# An antibody Fv against the S1 domain of polyribonucleotide nucleotidyltransferase

The starting design is an antibody Fv that sits across the strands and adjoining loops of the S1 motif domain of *Deinococcus geothermalis* polyribonucleotide nucleotidyltransferase. The structures and the direction of every binding change are computed, with no measurement to confirm them.

Target sequence: GEEYEGTVVKTAPFGAFVNLFPGQDGMLHISQMSENRVNAVEDVLNVGDRLRVKIANIDDRGKIDLIRP

Starting design: VH: QVQLVQSGAEVKKPGASVKVSCKASGYISTSDAVNWMRQAPGQGLEWMGWIIILDRATKYADKFQGRVTFTLDTSISTAYMELSRLRSDDTAVYYCARVDLWSGGILQYWGQGTLVTVSS VL: DVVMTQSPLSLPVTLGQPASISCRSSQSVQASSGETYLHWYLQKPGQSPQLLIYKVSNRASGVPDRFSGSGSGTDFTLKISRVEAEDVGVYYCMQNFYLPLTFGQGTKLEIK

Predicted complex (target, then binder):
Amino acid sequence: GEEYEGTVVKTAPFGAFVNLFPGQDGMLHISQMSENRVNAVEDVLNVGDRLRVKIANIDDRGKIDLIRP
Amino acid sequence: QVQLVQSGAEVKKPGASVKVSCKASGYISTSDAVNWMRQAPGQGLEWMGWIIILDRATKYADKFQGRVTFTLDTSISTAYMELSRLRSDDTAVYYCARVDLWSGGILQYWGQGTLVTVSS
Amino acid sequence: DVVMTQSPLSLPVTLGQPASISCRSSQSVQASSGETYLHWYLQKPGQSPQLLIYKVSNRASGVPDRFSGSGSGTDFTLKISRVEAEDVGVYYCMQNFYLPLTFGQGTKLEIK
């Protein structure tokens, strides 16, 4: 539930990987980037962008799902 | 491994609705999305849209906007596609496919398909 | 929408001979990472599509090494080095970099 400031380190279809800490990335899904017509992640985010995120879920394999605050 | 089992074939009249189910066995992650495609007889594949498990956000291809609805019942690991105001040109095999968004959104696992026939 | 154009649409091939299928996208589907989100599927008669090649050149698990993919920019190729009877079906290219996801028209491979 706590907010983090992260850095986009990679974009992919449907999402972006955001670094939260050294060695710890999470996925920000395209649904969280805008409620309006987003057809590609790279239309709204680029590698190096900084943004505020929250952890929504951590799965059994340690994969972190992120949302916007 | 994930297996997707769809509901059986349906015959509908024009103007009716159809609801196709897609049940997953095995592990389903909130980072997954369920995609829906269709294939008219003798024709190619057409993407209808997706629903993201985490937040149930949907995206519908423009052609289907206003006629299609995707839903999830996570308690039974099942996704649904409902298409309303059916026309004869909606006759097709409908497929669900699951994508792991962490793997780049690749449509690796497909259901067996559900034939929907729309005839008077 | 990104239009995916395949050629040929019909491909009769003699058993044991090579086959080549072309796919062209109407715009780049390459991410800033350099990864290109172009994929190939085979739909065998009476079956669901199955993934063959992802991100241009990576074979999916269980796909024989006689299948290879290549390409750059907007032009992509699927090659089968020696066609076997089990390769019969319709081949589709697909891109998932942009929404909507779009497929090529399909190439029907037949043994002549």

Numbering is sequential along each chain. Binder residues always carry VH or VL, and residues without that prefix belong to the target.

In CDR-H3, VH Trp102 lies against the target's strands around Phe17 and Met27, while VH Leu101 meets Phe14 and His29. VH Thr30 hydrogen-bonds to Asn57 and Asp65, and VH Asp55 to Ser31 and Gln32 in a short helix. The light chain covers the Pro13–Phe14 loop and reaches Lys10, Asn39, Ala40 and Glu42.

## CDR-H3, CDR-L3 and neighboring loops

The first mutant is VH T30R + VH W102M + VL S33W. The threonine bonds to Asn57 and Asp65, the tryptophan rests on Phe17, Gly26, Met27, Lys63 and Ile64, and the serine has no lasting contact. The predicted effect is strongly negative, and the complex cannot be modelled reliably. Losing a polar anchor and a broad ring together may be responsible, though the mutations cannot be separated.

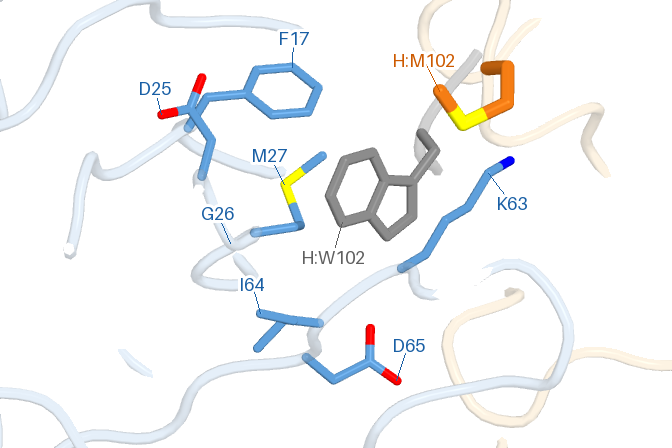
VH W102M is overlaid on the earlier pose near target Phe17, Met27 and Lys63, with the old side chain gray, the new one orange and target residues blue. Here and below, any dashes link polar atoms that lie close in one sampled model; the description keeps to bonds found in a majority of the models.

VH W102V changes only the tryptophan on that strand surface. The mutant is predicted to bind worse. Valine holds no contact, and VL Leu99 and VL Leu101 both lose Phe14. A short branched side chain probably cannot span the surface the indole covers.

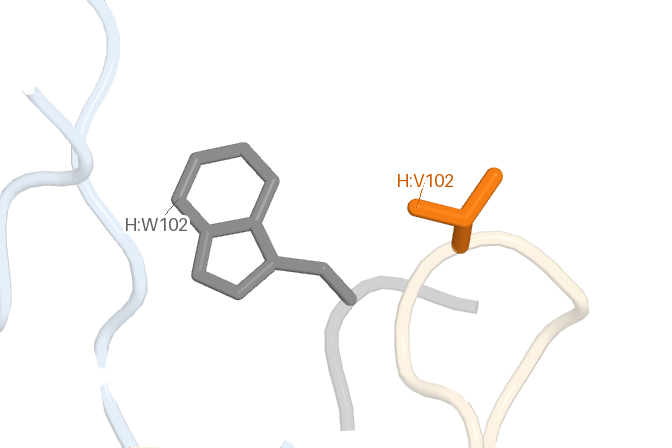
VH W102V is shown with the old binder laid onto the new pose and no target residue near enough to draw.

In VH L101P + VH L107K + VL F97Y, the first leucine touches Phe14 and His29, the second has no regular partner, and the phenylalanine lies against Glu42. The combination is computed to be favorable and becomes the running best. VH Pro101 meets Phe14 and Met27, VH Lys107 stays unengaged, and VL Tyr97 rests on Ala40 and hydrogen-bonds to Glu42. VH Ser31 gains a bond to Asp65 and VH Leu54 reaches Ala56, although VL Leu99 and VL Leu101 leave Phe14. A stiffer CDR-H3 and the added hydroxyl could both contribute.

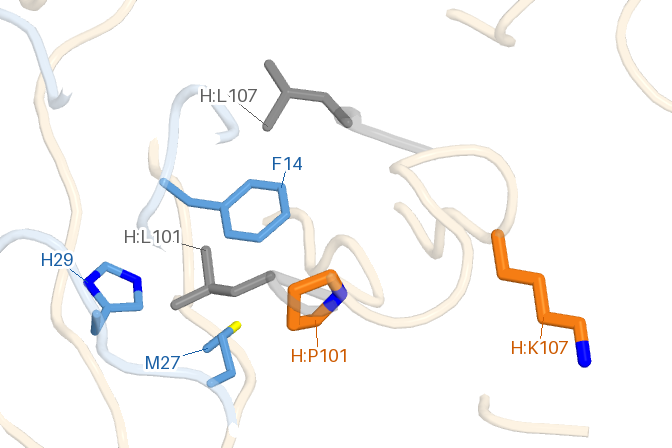
VH L101P + VH L107K is shown with target Phe14, Met27 and His29.

VH S29G + VL N96G removes a serine that grazes Asp59 and an asparagine resting on Pro13. This pair underperforms in silico. VH Gly29 has no stable contact and VL Gly96 only brushes Pro13, while VH Asp100 gains a salt bridge to Arg61. Thinner packing and floppier loops are plausible costs.

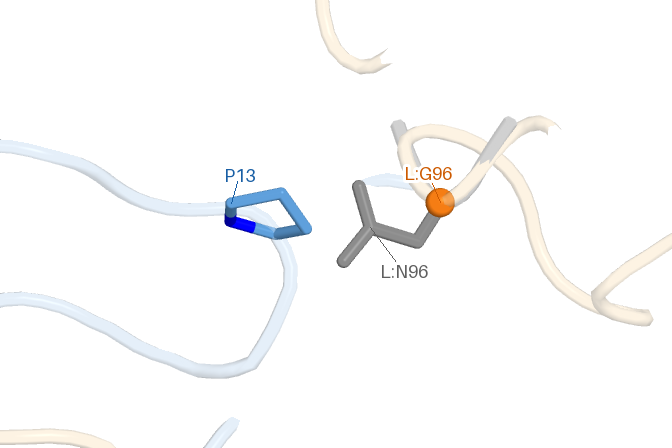
VL N96G is shown beside target Pro13.

VH I28T + VL L101P alters two residues with no persistent target contact in the running best. The mutant is predicted to bind better, and both mutations carry forward. Neither new residue engages the target, but VL Tyr97 now also leans on Glu42. Two like-charge pairings disappear, VH Lys59 with Arg37 and VL Lys55 with Lys10, as does a salt bridge between VH Asp62 and Arg37. The benefit may be indirect, through loop shape.

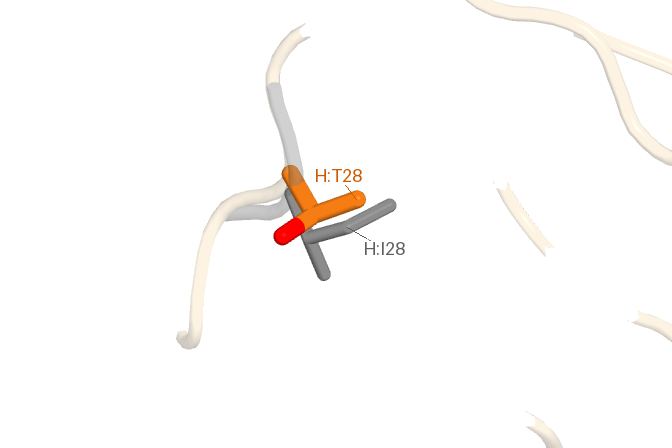
VH I28T is shown with no target residue within drawing range.

## CDR-H1, CDR-H2 and the light-chain contacts

In VH S31I + VH D55L + VL E35G, the serine bonds to Asp65 and, through backbone, to His29. The aspartate bonds to Ser31 and Gln32, and the glutamate now only skims Lys10. The set is predicted to be severely damaging, with no dependable binding pose. Hydrophobic replacements probably leave the target's polar groups without partners.

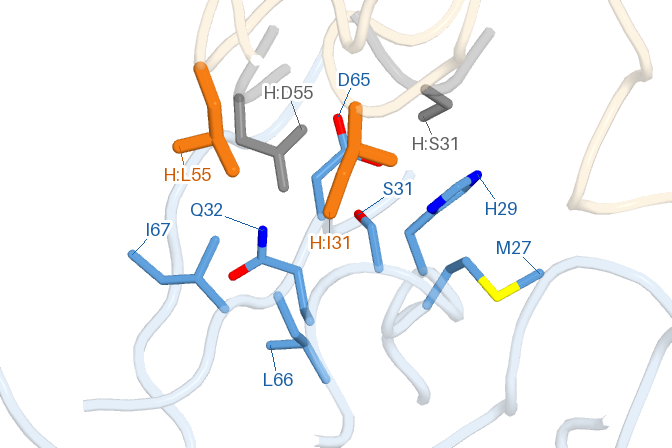
VH S31I + VH D55L is shown near target His29, Ser31, Gln32 and Asp65.

VH T30L + VH S31T + VH W50M replaces both hydroxyl residues that bond to Asp65, along with a tryptophan lying on Ile30. The result is computed to be unfavorable. VH Leu30 scarcely reaches Asn57, VH Thr31 touches Asp65 without bonding, and VH Met50 only grazes His29 and Ile30, though VL Leu99 picks up Ile30. The lost hydrogen bonds and aromatic packing are the likely causes.

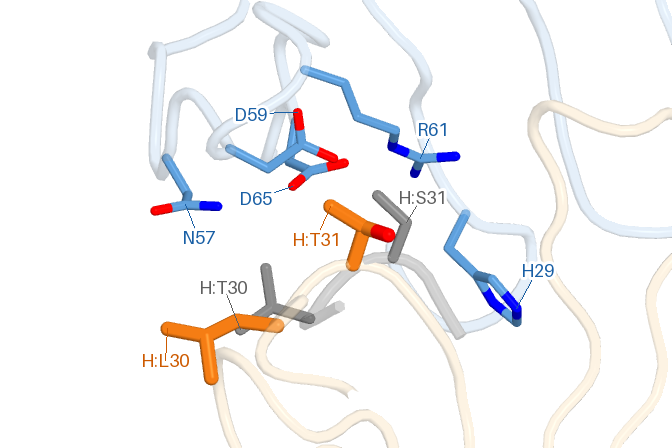
VH T30L + VH S31T is shown near target His29, Asn57 and Asp65.

VH I52F + VL N96T + VL Y97F changes the residues on His29, on Pro13, and on Ala40 and Glu42, respectively. The predicted effect is negative. VH Phe52 spreads over His29, Ile30 and Ser31, and new contacts form at Phe14 and Asp60, but VH Thr30 and VH Leu54 lose Asp65. VL Thr96 hardly meets Pro13, and VL Phe97 keeps its packing without the Glu42 hydrogen bond. The added contacts seem not to repay these losses.

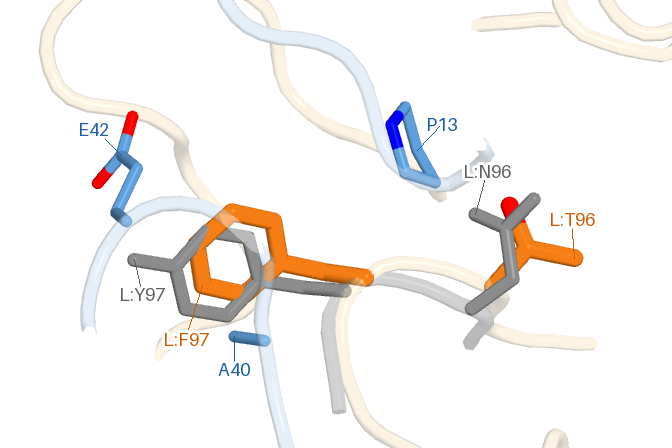
VL N96T + VL Y97F is shown with target Pro13, Ala40 and Glu42.

## CDR-H3 and CDR-L1

VH P101L + VL E35D + VL P101L restores both starting leucines and shortens the glutamate that skims Lys10. The VH proline sits on Phe14 and Met27, while the VL proline has no steady partner. This mutant is predicted to bind worse. VH Leu101 trades Met27 for His29, and neither new VL residue holds a contact. Among other shifts, VH Tyr27 loses Asp59 and Arg61, and VL Tyr97 no longer leans on Glu42. The prolines may help set the loops, though the shorter acid could also matter.

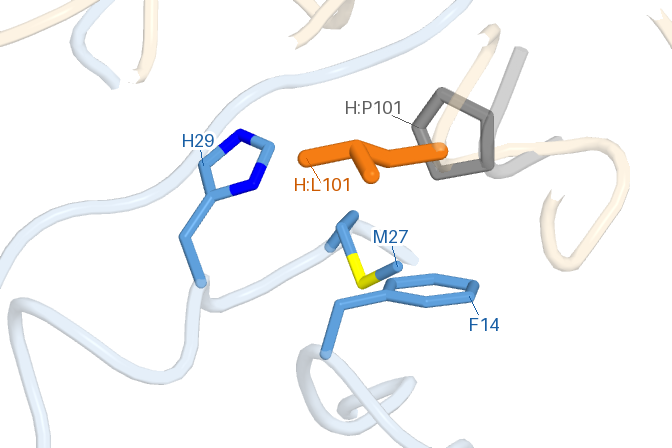
VH P101L is shown with target Phe14, Met27 and His29.

VH W102R replaces the indole covering Phe17, Gly26, Met27 and Lys63. It underperforms by a wide margin in silico, and no trustworthy pose emerges. A positive charge probably suits this largely nonpolar patch poorly, especially beside Lys63.

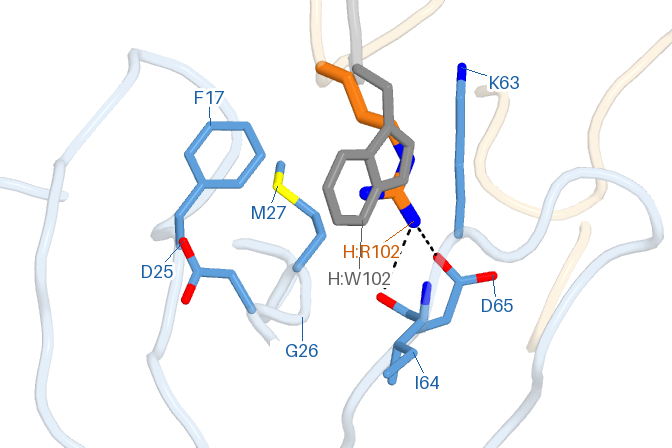
VH W102R is shown near target Phe17, Gly26, Met27 and Lys63.

VH S31D + VH D100E + VL Y37T alters the serine bonded to His29 and Asp65, the aspartate now paired with Arg61, and a tyrosine on Pro13. The trio is computed to be highly unfavorable, and the Fv cannot be placed with confidence. Repulsion between VH Asp31 and Asp65 is one possible cause, and uncovering Pro13 is another.

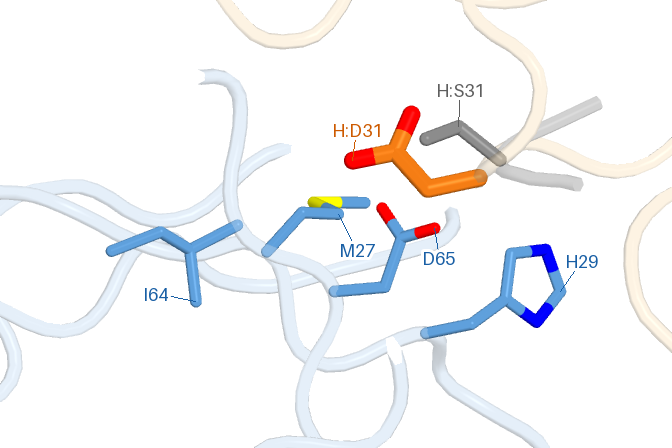
VH S31D is shown with target Met27, His29, Ile64 and Asp65.

In VH L54K + VH P101F + VH W102F, the leucine touches Ala56 and Asp65, while the proline and tryptophan together cover Phe14, Phe17 and Met27. Predicted binding is much worse, with no reliable pose. Two phenyl rings may fit differently from a compact proline beside an indole, but the lysine could equally be responsible.

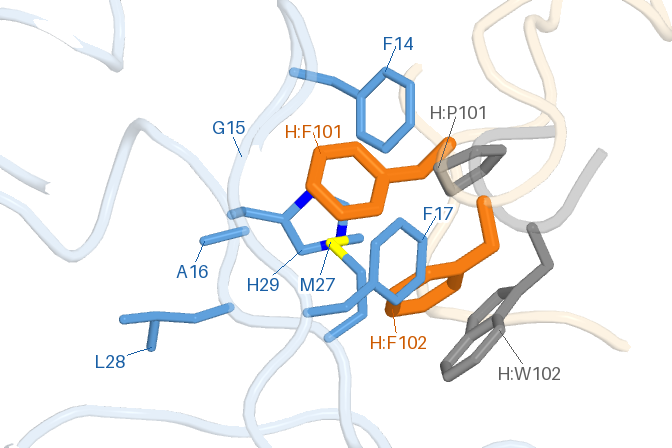
VH P101F + VH W102F is overlaid on the earlier pose near target Phe14, Phe17, Met27 and His29.

VL A31H enlarges an alanine that just brushes Glu42. The predicted effect is strongly negative. Histidine hydrogen-bonds to Thr11 and presses against Thr11 and Glu42. However, VL Asn96 loses Pro13, VL Tyr97 loses its packing on Glu42, and like charges approach Arg37 and Arg61, despite a regained salt bridge to Arg37. The larger ring appears to make its contacts at its neighbors' expense.

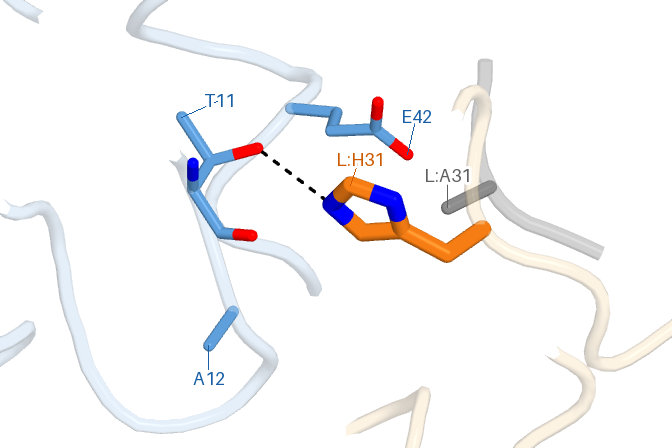
VL A31H is shown with target Thr11, Ala12 and Glu42.

VH I106S changes a CDR-H3 isoleucine that has no lasting contact with the target. The mutant outperforms the running best in silico and takes its place. Serine does not engage the target either, so the contacts do not explain the gain.

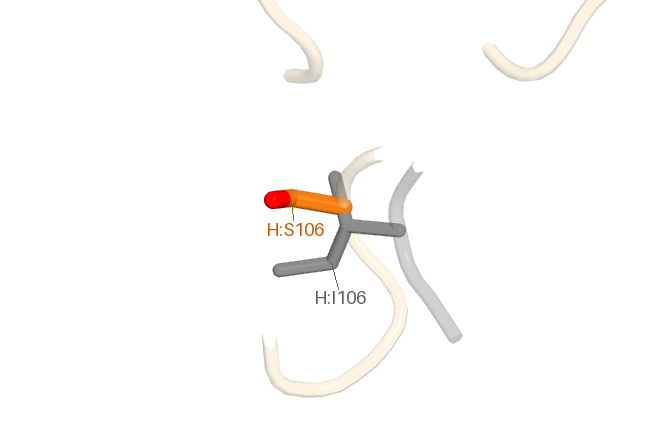
VH I106S is shown with no target residue close enough to include.

## Around target Met27 and His29

VH S31N + VH D55H + VL S32Y replaces the hydrogen-bond partners of His29 and Asp65, of Ser31 and Gln32, and of Glu42. The set is predicted to be very damaging. VH Asn31 bonds to the Met27 backbone but merely rests against Asp65. VH His55 keeps Gln32 and loses Ser31, while VL Tyr32 lies on Glu42 and retains only the backbone bond. The smaller originals probably place their polar groups more precisely.

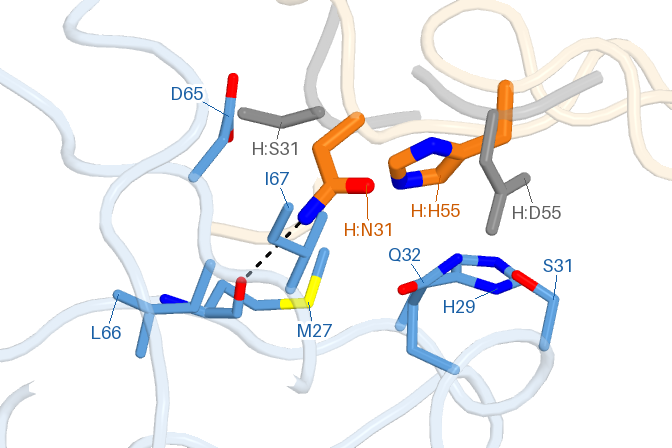
VH S31N + VH D55H is shown near target Met27, Ser31, Gln32 and Asp65.

VH P101L + VL E35D + VL N96T changes the proline on Phe14 and Met27, the glutamate now salt-bridged to Lys10, and the asparagine on Pro13. It is computed to be strongly unfavorable. Each replacement keeps those partners and VH Trp102 adds Ile64, so local contacts explain little. The cost may lie elsewhere, as VH Ser31 loses its backbone bond to His29 and VH Asp100 its bridge to Arg61.

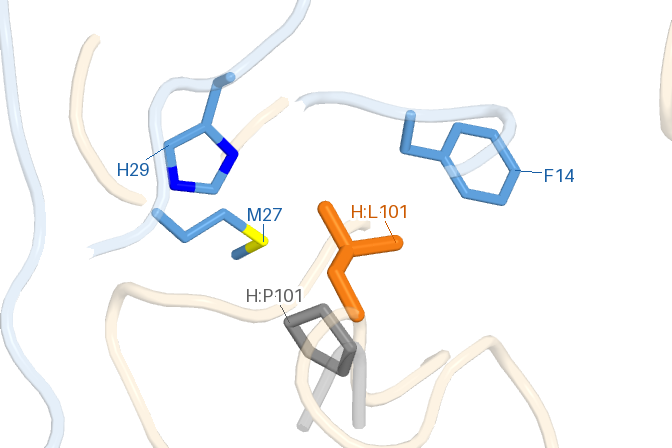
VH P101L is shown beside target Phe14, Met27 and His29.

VH L54Y swaps the leucine lying against Ala56 and Asp65. The mutant is predicted to bind far worse. Tyrosine keeps both partners and adds packing and backbone hydrogen bonds at His29 and Leu66, with further contacts appearing at Arg61 and Asn39. These gains do not account for the result, although crowding by the larger ring is possible.

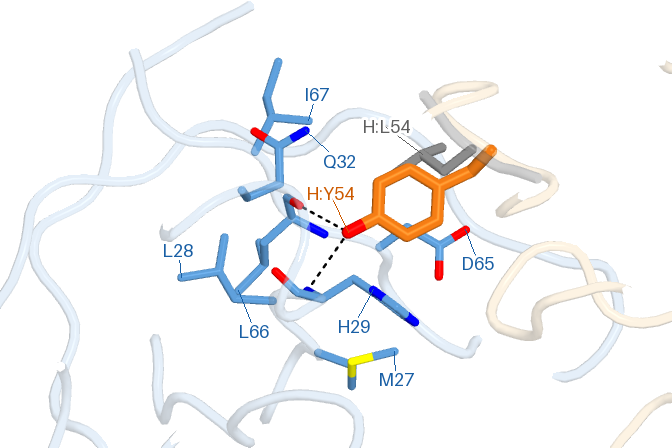
VH L54Y is shown near target His29, Asp65 and Leu66.

VH D32E + VH P101L + VL E35D alters an aspartate grazing His29, the proline on Phe14 and Met27, and the glutamate paired with Lys10. It underperforms markedly in silico. VH Glu32 holds no contact, VH Leu101 trades Met27 for His29, and VL Asp35 scarcely reaches Lys10. VH Ser31 again loses its bond to His29, and new packing at Phe14 and Asn39 apparently fails to compensate. VH P101L and VL E35D always occur together, so their shares remain unknown.

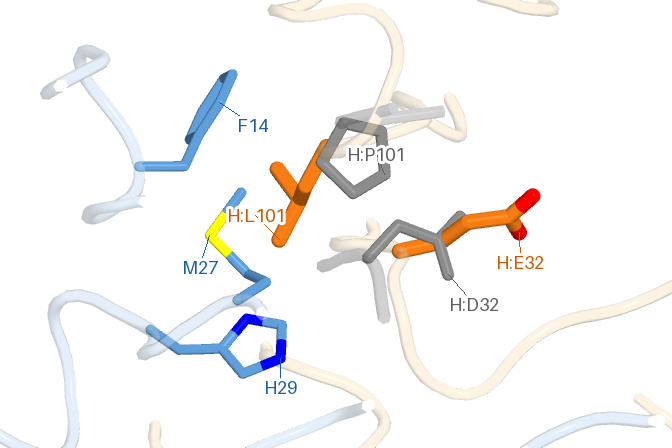
VH D32E + VH P101L is shown with target Phe14, Met27 and His29.

## The whole interface

The overall best carries VH I28T + VH L101P + VH I106S + VH L107K + VL F97Y + VL L101P. It is predicted to bind far better than the starting design, and its interface is modelled with confidence.

Final design: VH: QVQLVQSGAEVKKPGASVKVSCKASGYTSTSDAVNWMRQAPGQGLEWMGWIIILDRATKYADKFQGRVTFTLDTSISTAYMELSRLRSDDTAVYYCARVDPWSGGSKQYWGQGTLVTVSS VL: DVVMTQSPLSLPVTLGQPASISCRSSQSVQASSGETYLHWYLQKPGQSPQLLIYKVSNRASGVPDRFSGSGSGTDFTLKISRVEAEDVGVYYCMQNYYLPPTFGQGTKLEIK

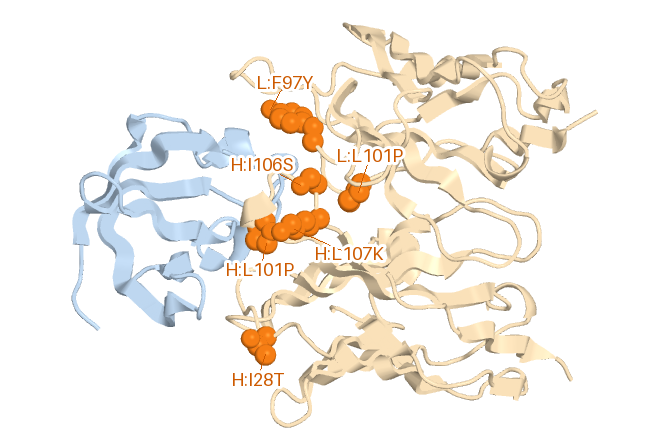
The final complex is shown with the target pale blue, the binder pale orange and side chains that differ from the start as orange spheres.

The predictions favor tryptophan at VH 102 over Phe17, Gly26, Met27 and Lys63, where valine and arginine each do worse on their own. Single mutations also favor leucine over tyrosine at VH 54, alanine over histidine at VL 31, and serine over isoleucine at VH 106, away from direct contact.

The other preferences rest on combined mutations and are less certain. On the heavy chain, the predictions favor compact VH Pro101 on Phe14 and Met27, aromatic VH Trp50 on Ile30, and the small hydroxyl residues VH Thr30 and VH Ser31 at Asp65. Acidic VH Asp55 suits Ser31 and Gln32, and VH Asp100 suits Arg61. On the light chain, they favor VL Tyr37 and VL Asn96 around Pro13, hydroxyls from VL Ser32 and VL Tyr97 at Glu42, the reach of VL Glu35 toward Lys10, and proline at VL 101.

The predictions disfavor shrinking or charging the central tryptophan, exchanging the small hydrogen-bonding residues for hydrophobic or bulkier ones, and adding rings at VH 54 or VL 31. On this target, a larger side chain can make more contacts and still be predicted to bind worse.